Fitting a nanobody to a helical surface of a Comamonas protein

A surface that mixes aromatic and aliphatic side chains with charged ones poses a double problem: a binder must cover the nonpolar groups without stranding charges away from water. The largely helical site studied here, on a probable zinc-binding domain-containing protein from Comamonas, was such a surface. Nothing was assayed; all structures and effects on binding were predicted by a model.

The target sequence was: MKSNKQRRHEIKQRRWARMEAQREAALRPAMPHGALAADVQRLELIHGAPFWLPGYYVDISYRCCDCGAACVWTAQDQKWWYEQVQGSLYASASRCKDCRARHRAWRQSHCDAAEMAALRALWRARPDASARARVYAALQSKAPDLRSLAAQALAWWWVQFGDKPAHAQLEALSLERSWAPRIDRILRRQVELRPGLHRVCRVVAYPRVTMGAALSGH

The starting nanobody, of 125 residues, was: QVQLVETGGGLVQTGGSLRLSCKASGRTSSIYVMGWFRQAPGKERDFVAKIYLINDFTTYADSVKGRFTISRDNASNMVYLLMNNLKPEDTAVYYCAAGSRLLASSWYVGAYDYWGQGTQVTVSS

Folding the sequences together gives this model.
Amino acid sequence: MKSNKQRRHEIKQRRWARMEAQREAALRPAMPHGALAADVQRLELIHGAPFWLPGYYVDISYRCCDCGAACVWTAQDQKWWYEQVQGSLYASASRCKDCRARHRAWRQSHCDAAEMAALRALWRARPDASARARVYAALQSKAPDLRSLAAQALAWWWVQFGDKPAHAQLEALSLERSWAPRIDRILRRQVELRPGLHRVCRVVAYPRVTMGAALSGH
Amino acid sequence: QVQLVETGGGLVQTGGSLRLSCKASGRTSSIYVMGWFRQAPGKERDFVAKIYLINDFTTYADSVKGRFTISRDNASNMVYLLMNNLKPEDTAVYYCAAGSRLLASSWYVGAYDYWGQGTQVTVSS
């Protein structure tokens, strides 16, 4: 005669076995013909554990949001984007190749290459008054890449050196709707680049993501 | 979920010292800032001090600068508030707070996701 404790244990074991079998069945490729399997373990490492990681990729037909051209976002390009580029799970293709190229050309024509090079040369060193003035001016630039690099400099100075003026500027920027999500992303990337903080924050460090695919809202 | 438990409150004479402790437990891996607030009877919660866990950067309210020191012990998930040269105006319930934002405005209580139950500090004249 089984005890109530023995019986409860057996019920739990059967439930666990059924759940594990269901999990394994969901991981098996029950995919459409021509679909490309996703590396779910890699995706979980890259993106955390959202409840909707893809199990496979299929070609997605779409229209270019600028010119209306018929486009296909292939399964292979999706796998490359999510698993190698480490692109956001919430991003998708929205423009054709030509309209993406026009947008890239526009960003390049609004680039201040000399000032970008100057900022790259100074921003990882401990700041002095001249470096701070240069970064503050860059925050006001109409070049979006220069504004972004300036914010990265502030984040580096605060995270790495505890720079008080950089902290004050970051705090002020984080109150602005246009800056708040960018500041958060920049800071998380800086934390990922500090090996000792992995143990404290449990943040997984990844290489910088290349923005090669179309992103809505940018 | 994160739980915060404060200890170390009590009664102390003017000019005295106390050290408050806050133990964080639960899913603490997403906590980036911890701090102390205080609330006197009939008043709003006021910022006292905070420490960022990424770089140990500290910020203090002007009223406590030079008298109070916030610190932490990473190994034990403890945050401390050493309060020196206490004044009757420091009498309040002191709350430990923790947040998941990498940057939190000092005076905005909404930047902190988790709160302790509070510990009473009474400074007698």

Numbering ran sequentially along each chain and followed no antibody scheme. In the binder's CDR2 loop, Lys50 formed a salt bridge with target Glu171, while Tyr52, Ile54, Asn55 and Phe57 gathered around target Trp158. In CDR3, Leu102 lay against target Leu187 and Arg188, Leu103 met target Trp158 and Leu170, and the Ser106 backbone hydrogen-bonded to target Glu171.

The predicted grip of p.Gly99Ser/p.Trp107Tyr on the target tightened. Binder Ser99 made no stable contact and Tyr107 only grazed target Glu171, but the pose shifted and binder Leu103 reached target Leu187. The benefit may therefore have been indirect. This mutant became the current lead.

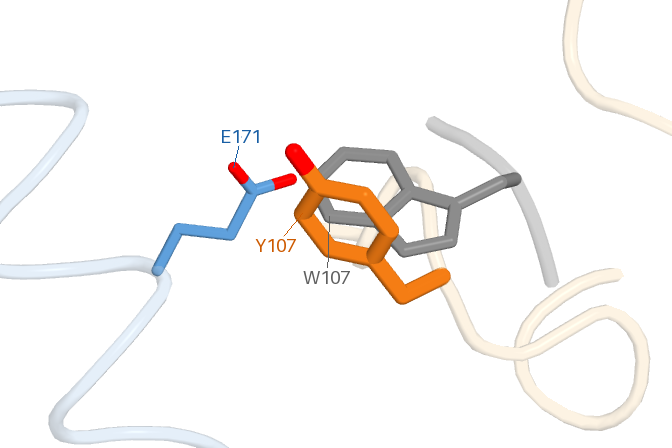
The p.Trp107Tyr change beside target Glu171, with the old side chain in gray, the new one in orange and the target in blue. Only one of the repeated predictions is pictured each time, with dashes for its possible hydrogen bonds; the text counts only contacts that most of the models share.

Per the model, p.Tyr32Phe/p.Asn55Asp/p.Tyr107Trp probably lowered affinity sharply, and it was set aside. No reliable pose emerged. Of the replaced binder residues, only Asn55 had made a firm contact, a hydrogen bond to the backbone of target Trp158, but the three effects could not be separated.

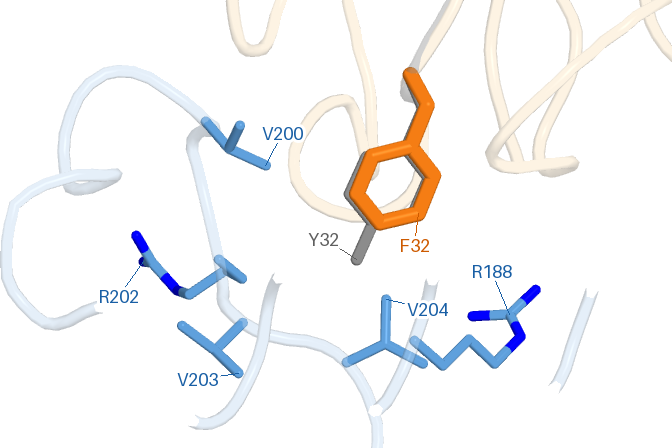
The p.Tyr32Phe change, overlaid on the earlier pose, near target Arg188, Val200 and Arg202.

The modelled interaction of p.Ser29Trp/p.Asp56Gln/p.Leu102Glu lost strength against the current lead, which was retained. Binder Trp29 and Gln56 found no lasting partner. Binder Glu102 gained a salt bridge with target Arg188 and bonded through its backbone to target Asp184, but lacked leucine's contact with target Val191. The ion pair may not have repaid the cost of partly desolvating a carboxylate.

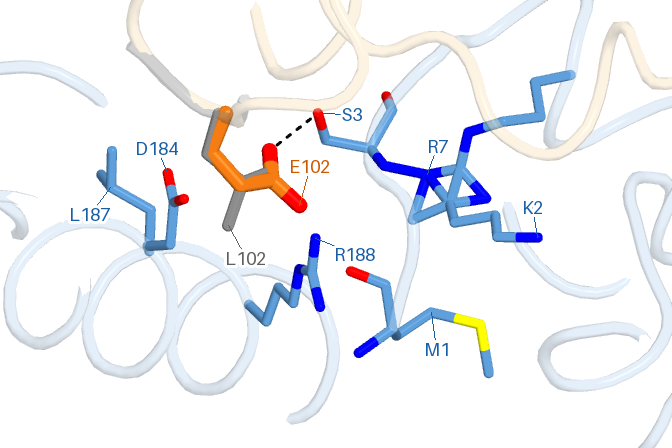
The p.Leu102Glu change near target Asp184, Leu187 and Arg188, with the old binder overlaid on the new pose.

For p.Leu102Arg/p.Leu103Trp/p.Ser105Val, the computed binding outlook was strongly negative. The mutant could not be placed with confidence and was dropped. Both binder leucines had rested on nonpolar target side chains; arginine plausibly brought a like charge near target Arg188, and tryptophan may have been too bulky.

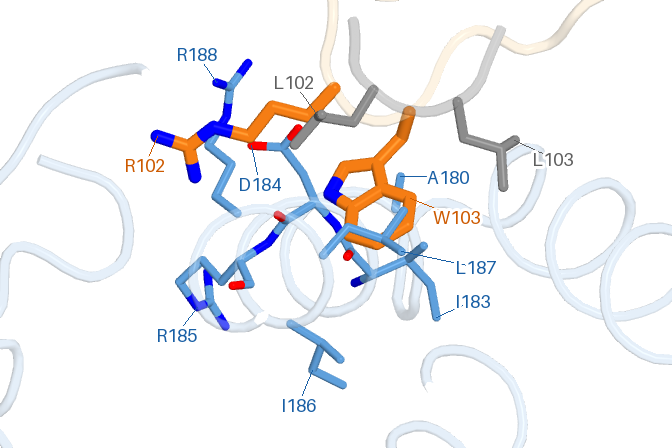
The p.Leu102Arg/p.Leu103Trp changes, overlaid on the earlier pose, near target Ile183, Asp184, Leu187 and Arg188.

The model's call on p.Asn55Asp/p.Tyr107Trp was much worse, so the current lead stood. The pose became uncertain even with binder Tyr32 intact. Since the starting binder had accommodated Trp107, suspicion fell on Asp55: unlike asparagine, a charged aspartate side chain cannot donate a hydrogen bond to a backbone carbonyl.

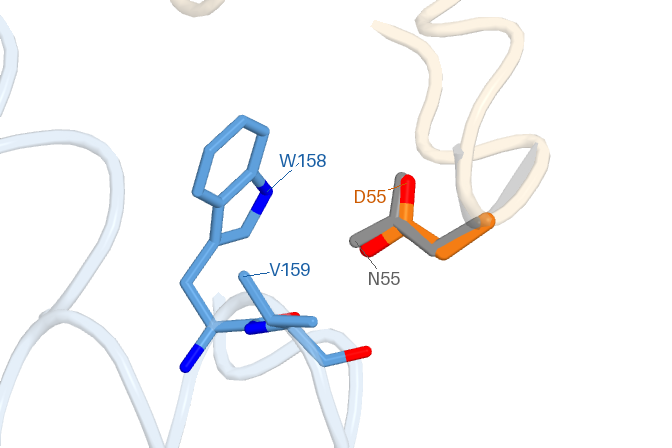
The p.Asn55Asp change, overlaid on the earlier pose, beside target Trp158 and Val159.

The predicted grip of p.Tyr32Phe/p.Tyr52Leu loosened greatly, and neither change was kept. Binder Tyr52 had leaned on target Trp158 and His167 and hydrogen-bonded to the latter. Leucine offers neither ring nor hydroxyl, a plausible cause, although there was no dependable pose to examine.

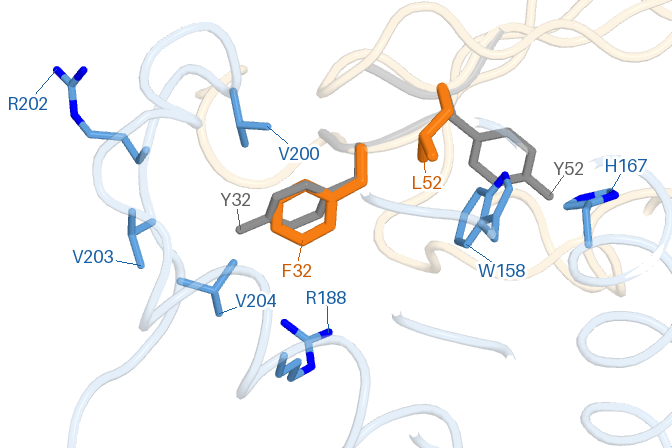
The p.Tyr32Phe/p.Tyr52Leu changes, overlaid on the earlier pose, with target Trp158, His167 and Arg188.

According to the model, p.Lys50Leu/p.Leu103Asp probably cut affinity severely. It gave no credible pose and was discarded. The changes removed the lysine paired with target Glu171 and put an acid where leucine had touched target Trp158, Leu170, Glu171 and Leu187. Either mismatch might have sufficed.

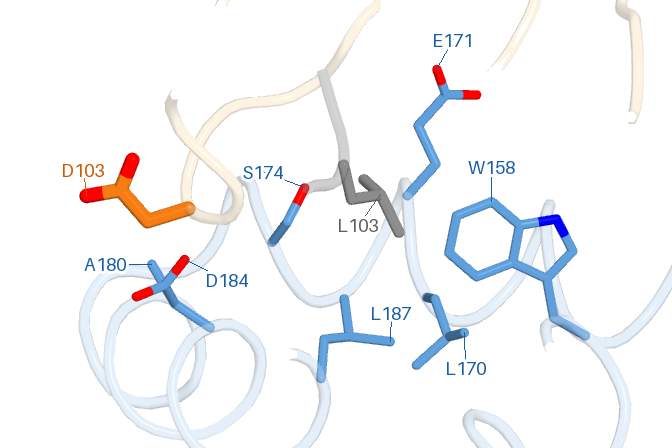
The p.Leu103Asp change, overlaid on the earlier pose, among target Trp158, Leu170, Glu171 and Leu187.

The modelled interaction of p.Ser100Glu/p.Leu103Phe gained strength over the current lead. Binder Phe103 kept leucine's partners and added target His167, Ser174 and Ile183, suggesting that the ring filled the space more completely. Binder Glu100 hydrogen-bonded to target Arg188 through its backbone, without the salt bridge its charge might suggest. In the shifted pose, binder Asn55 and Thr59 settled against target Trp158 and His167 respectively, and the binder's Leu102 backbone bonded to target Asp184. Both changes were carried forward.

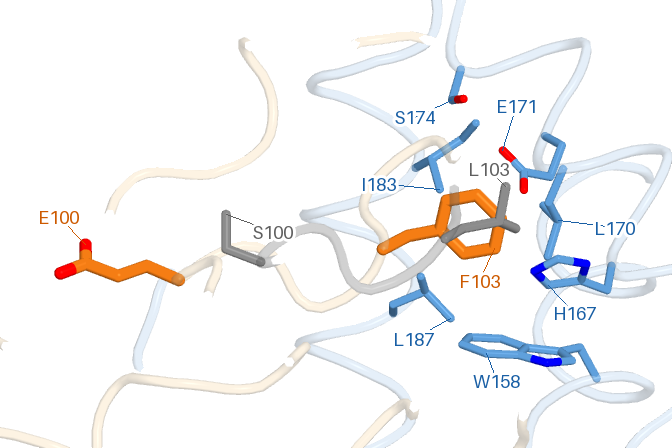
The p.Ser100Glu/p.Leu103Phe changes, with target Trp158, His167, Leu170, Ser174, Ile183 and Leu187.

The predicted binding outlook for p.Arg27Tyr/p.Asn55Met/p.Ser105Ile was negative, and the current lead was kept. Binder Tyr27 removed a positive charge near target Arg23 and met target Tyr206. However, binder Met55 and Ile105 offered only packing in place of hydrogen bonds to target Trp158 and Glu171, and binder Ile54 left target Trp158 and Val191 as the pose moved. The added nonpolar contact apparently did not compensate.

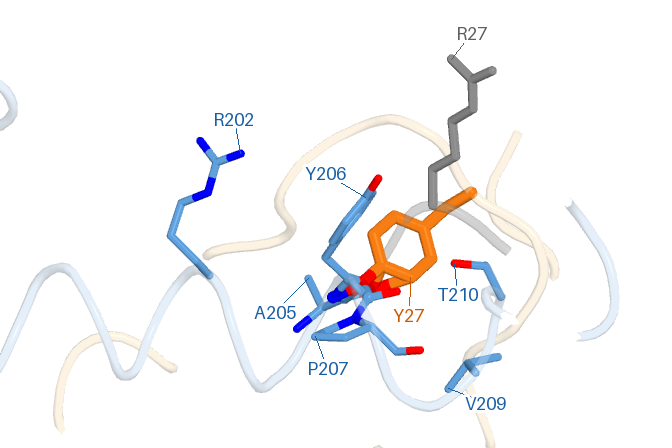
The p.Arg27Tyr change near target Arg202, Tyr206 and Pro207, with the old binder overlaid on the new pose.

For p.Lys50Tyr/p.Leu102Val, the computed verdict was much worse, and the pair was abandoned. Binder Tyr50 traded the salt bridge with target Glu171 for a hydrogen bond to target His167, while binder Tyr52 lost its hold on that histidine. The shorter binder Val102 missed target Val191. Disruption of the CDR2 network probably contributed.

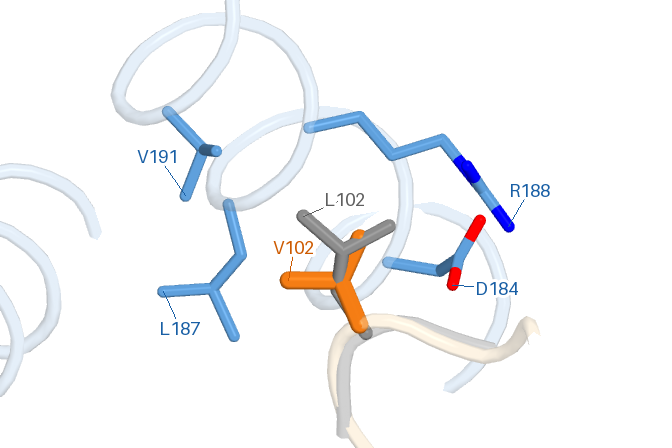
The p.Leu102Val change beside target Asp184, Leu187, Arg188 and Val191.

The grip of p.Arg27His/p.Leu102Val was predicted to loosen, so it too was left behind. Binder His27 made no persistent contact, Val102 again fell short of target Val191, and binder Asn55 lost its packing against target Trp158. This milder decline suggested that replacing Lys50 had deepened the preceding loss, though valine was never tested alone.

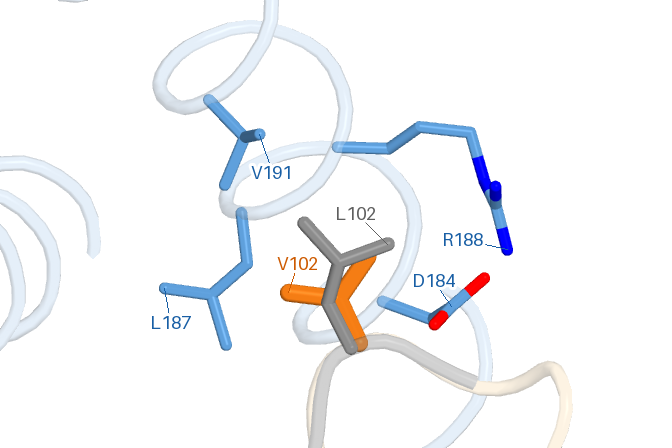
The p.Leu102Val change near target Leu187, Arg188 and Val191, with the old binder overlaid on the new pose.

Per the model, p.Phe57Leu/p.Thr59Asp probably reduced affinity greatly, and it was not adopted. Binder Leu57 still touched target Trp158 and Gly162 but no longer spanned to Lys164 and His167. Binder Asp59 stayed against target His167 while bringing a negative charge close to target Glu171. Lost coverage and repulsion were both plausible causes.

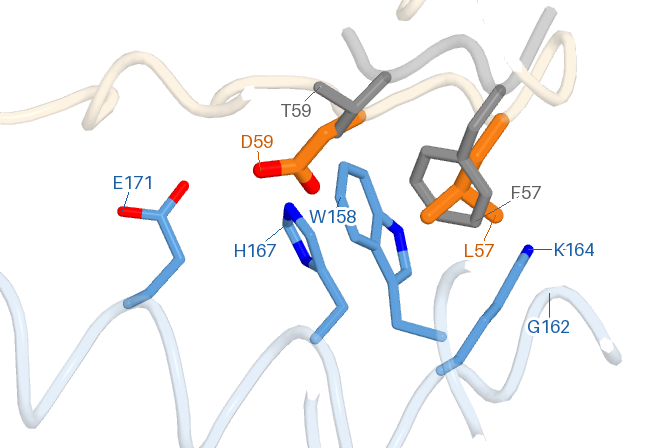
The p.Phe57Leu/p.Thr59Asp changes, with target Trp158, Gly162, Lys164, His167 and Glu171.

The computed interaction of p.Tyr32Asn/p.Leu53Ser/p.Ala104Pro was stronger than that of the current lead, which it replaced. Binder Asn32 merely brushed target Arg188, and neither Ser53 nor Pro104 held a target partner. As the pose adjusted, binder Ile54 gained target Val159, while binder Ser105 lost its hydrogen bond to target Glu171. These contacts did not readily explain the gain.

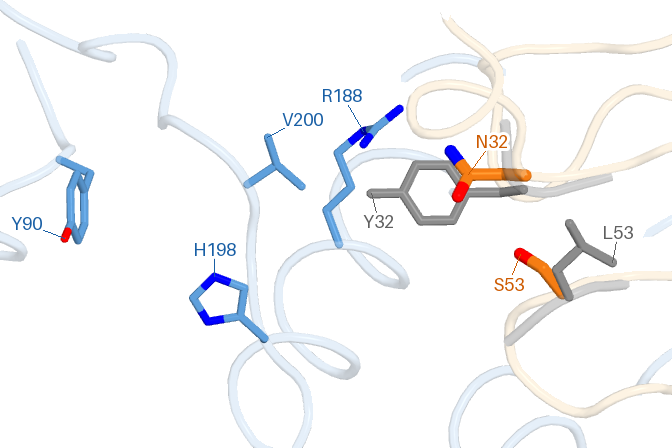
The p.Tyr32Asn/p.Leu53Ser changes, with target Tyr90, Arg188, His198 and Val200.

The modelled binding outlook for p.Asn55Tyr/p.Ser105Leu was strongly negative, leaving the current lead in place. Binder Tyr55 bonded to the target backbone at Val159 and Gln160 instead of Trp158, and binder Leu105 met target Ser174 and Ala180. Binder Tyr52 switched its hydrogen bond from target His167 to Glu171, binder Thr59 moved likewise, and binder Ile54 lost target Val191. The larger side chains seemed to have pushed CDR2 out of register.

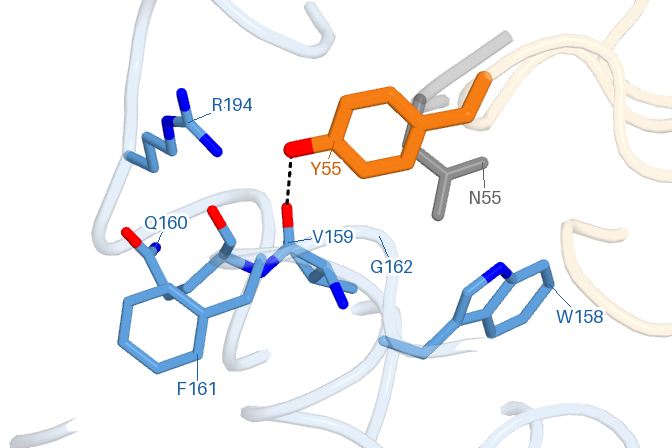
The p.Asn55Tyr change beside target Trp158, Val159, Gln160, Phe161 and Gly162.

The model judged p.Tyr52Lys/p.Asn55Ile/p.Leu102Arg much worse, and it was rejected. With no trustworthy pose, only the old contacts offered clues: the binder had given up a ring against target Trp158 and His167, lost an amide bonded to the target backbone, and again placed arginine near target Arg188.

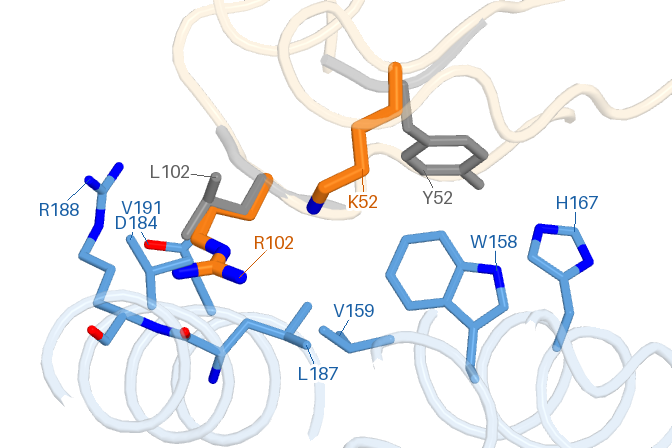
The p.Tyr52Lys/p.Leu102Arg changes, overlaid on the earlier pose, with target Trp158, His167, Leu187 and Arg188.

The predicted grip of p.Glu100Leu/p.Phe103Leu/p.Pro104Val slackened, and the changes were not kept. Binder Leu100 lacked the backbone hydrogen bond to target Arg188, and binder Val104 only skimmed target Glu171. Binder Leu103 retained target Trp158, Leu170 and Leu187 but surrendered His167, Glu171, Ser174 and Ile183, which supported a role for the ring without isolating it.

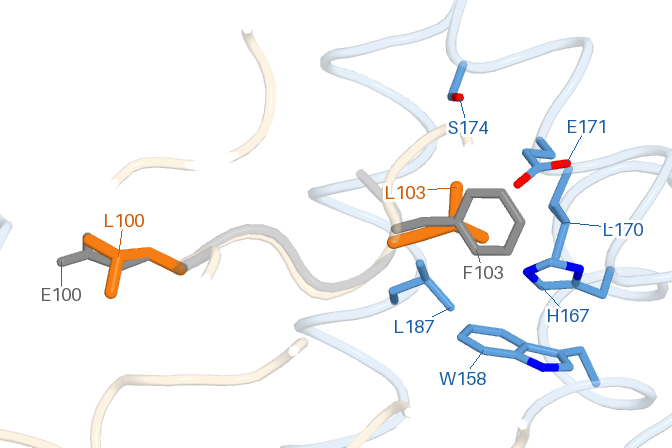
The p.Glu100Leu/p.Phe103Leu changes, with target Trp158, His167, Leu170 and Leu187, and the old binder overlaid on the new pose.

The best design overall was thus p.Tyr32Asn/p.Leu53Ser/p.Gly99Ser/p.Ser100Glu/p.Leu103Phe/p.Ala104Pro/p.Trp107Tyr. It was predicted to bind far better than the starting nanobody, with a confidently modelled interface.

Its sequence was: QVQLVETGGGLVQTGGSLRLSCKASGRTSSINVMGWFRQAPGKERDFVAKIYSINDFTTYADSVKGRFTISRDNASNMVYLLMNNLKPEDTAVYYCAASERLFPSSYYVGAYDYWGQGTQVTVSS

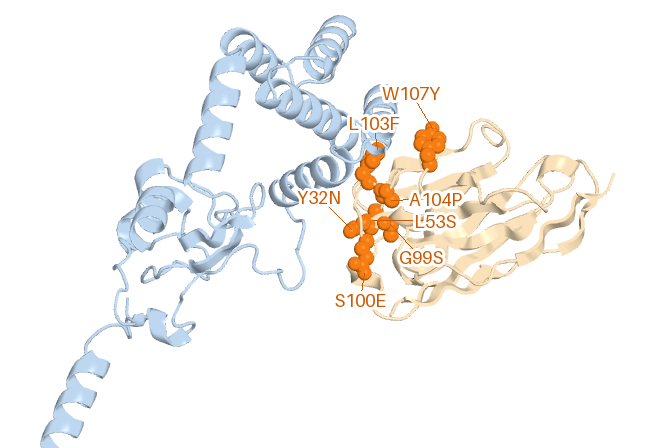
The final complex, with the target in pale blue, the binder in pale orange and side chains that differ from the start as orange spheres.

Taken together, the predictions favored a binder whose CDR2 carried aromatic rings at positions 52 and 57 against target Trp158 and His167, an aliphatic Ile54 beside them, a small amide at 55 bonded to the target backbone, and lysine at 50 opposite target Glu171. In CDR3 they favored leucine at 102 against target Leu187 and Arg188, and phenylalanine at 103 among target Trp158, Leu170, Ile183 and Leu187. Backbone hydrogen bonds from binder Glu100, Leu102 and Ser106 to target Arg188, Asp184 and Glu171, respectively, bordered this core.

The predictions disfavored mutants with an acid at binder position 55, 59 or 103, either charge or a shorter side chain at 102, larger nonpolar residues at 55 and 105, or the loss of Lys50 or either CDR2 ring. Because the changes always came in groups, each of these preferences remained an inference.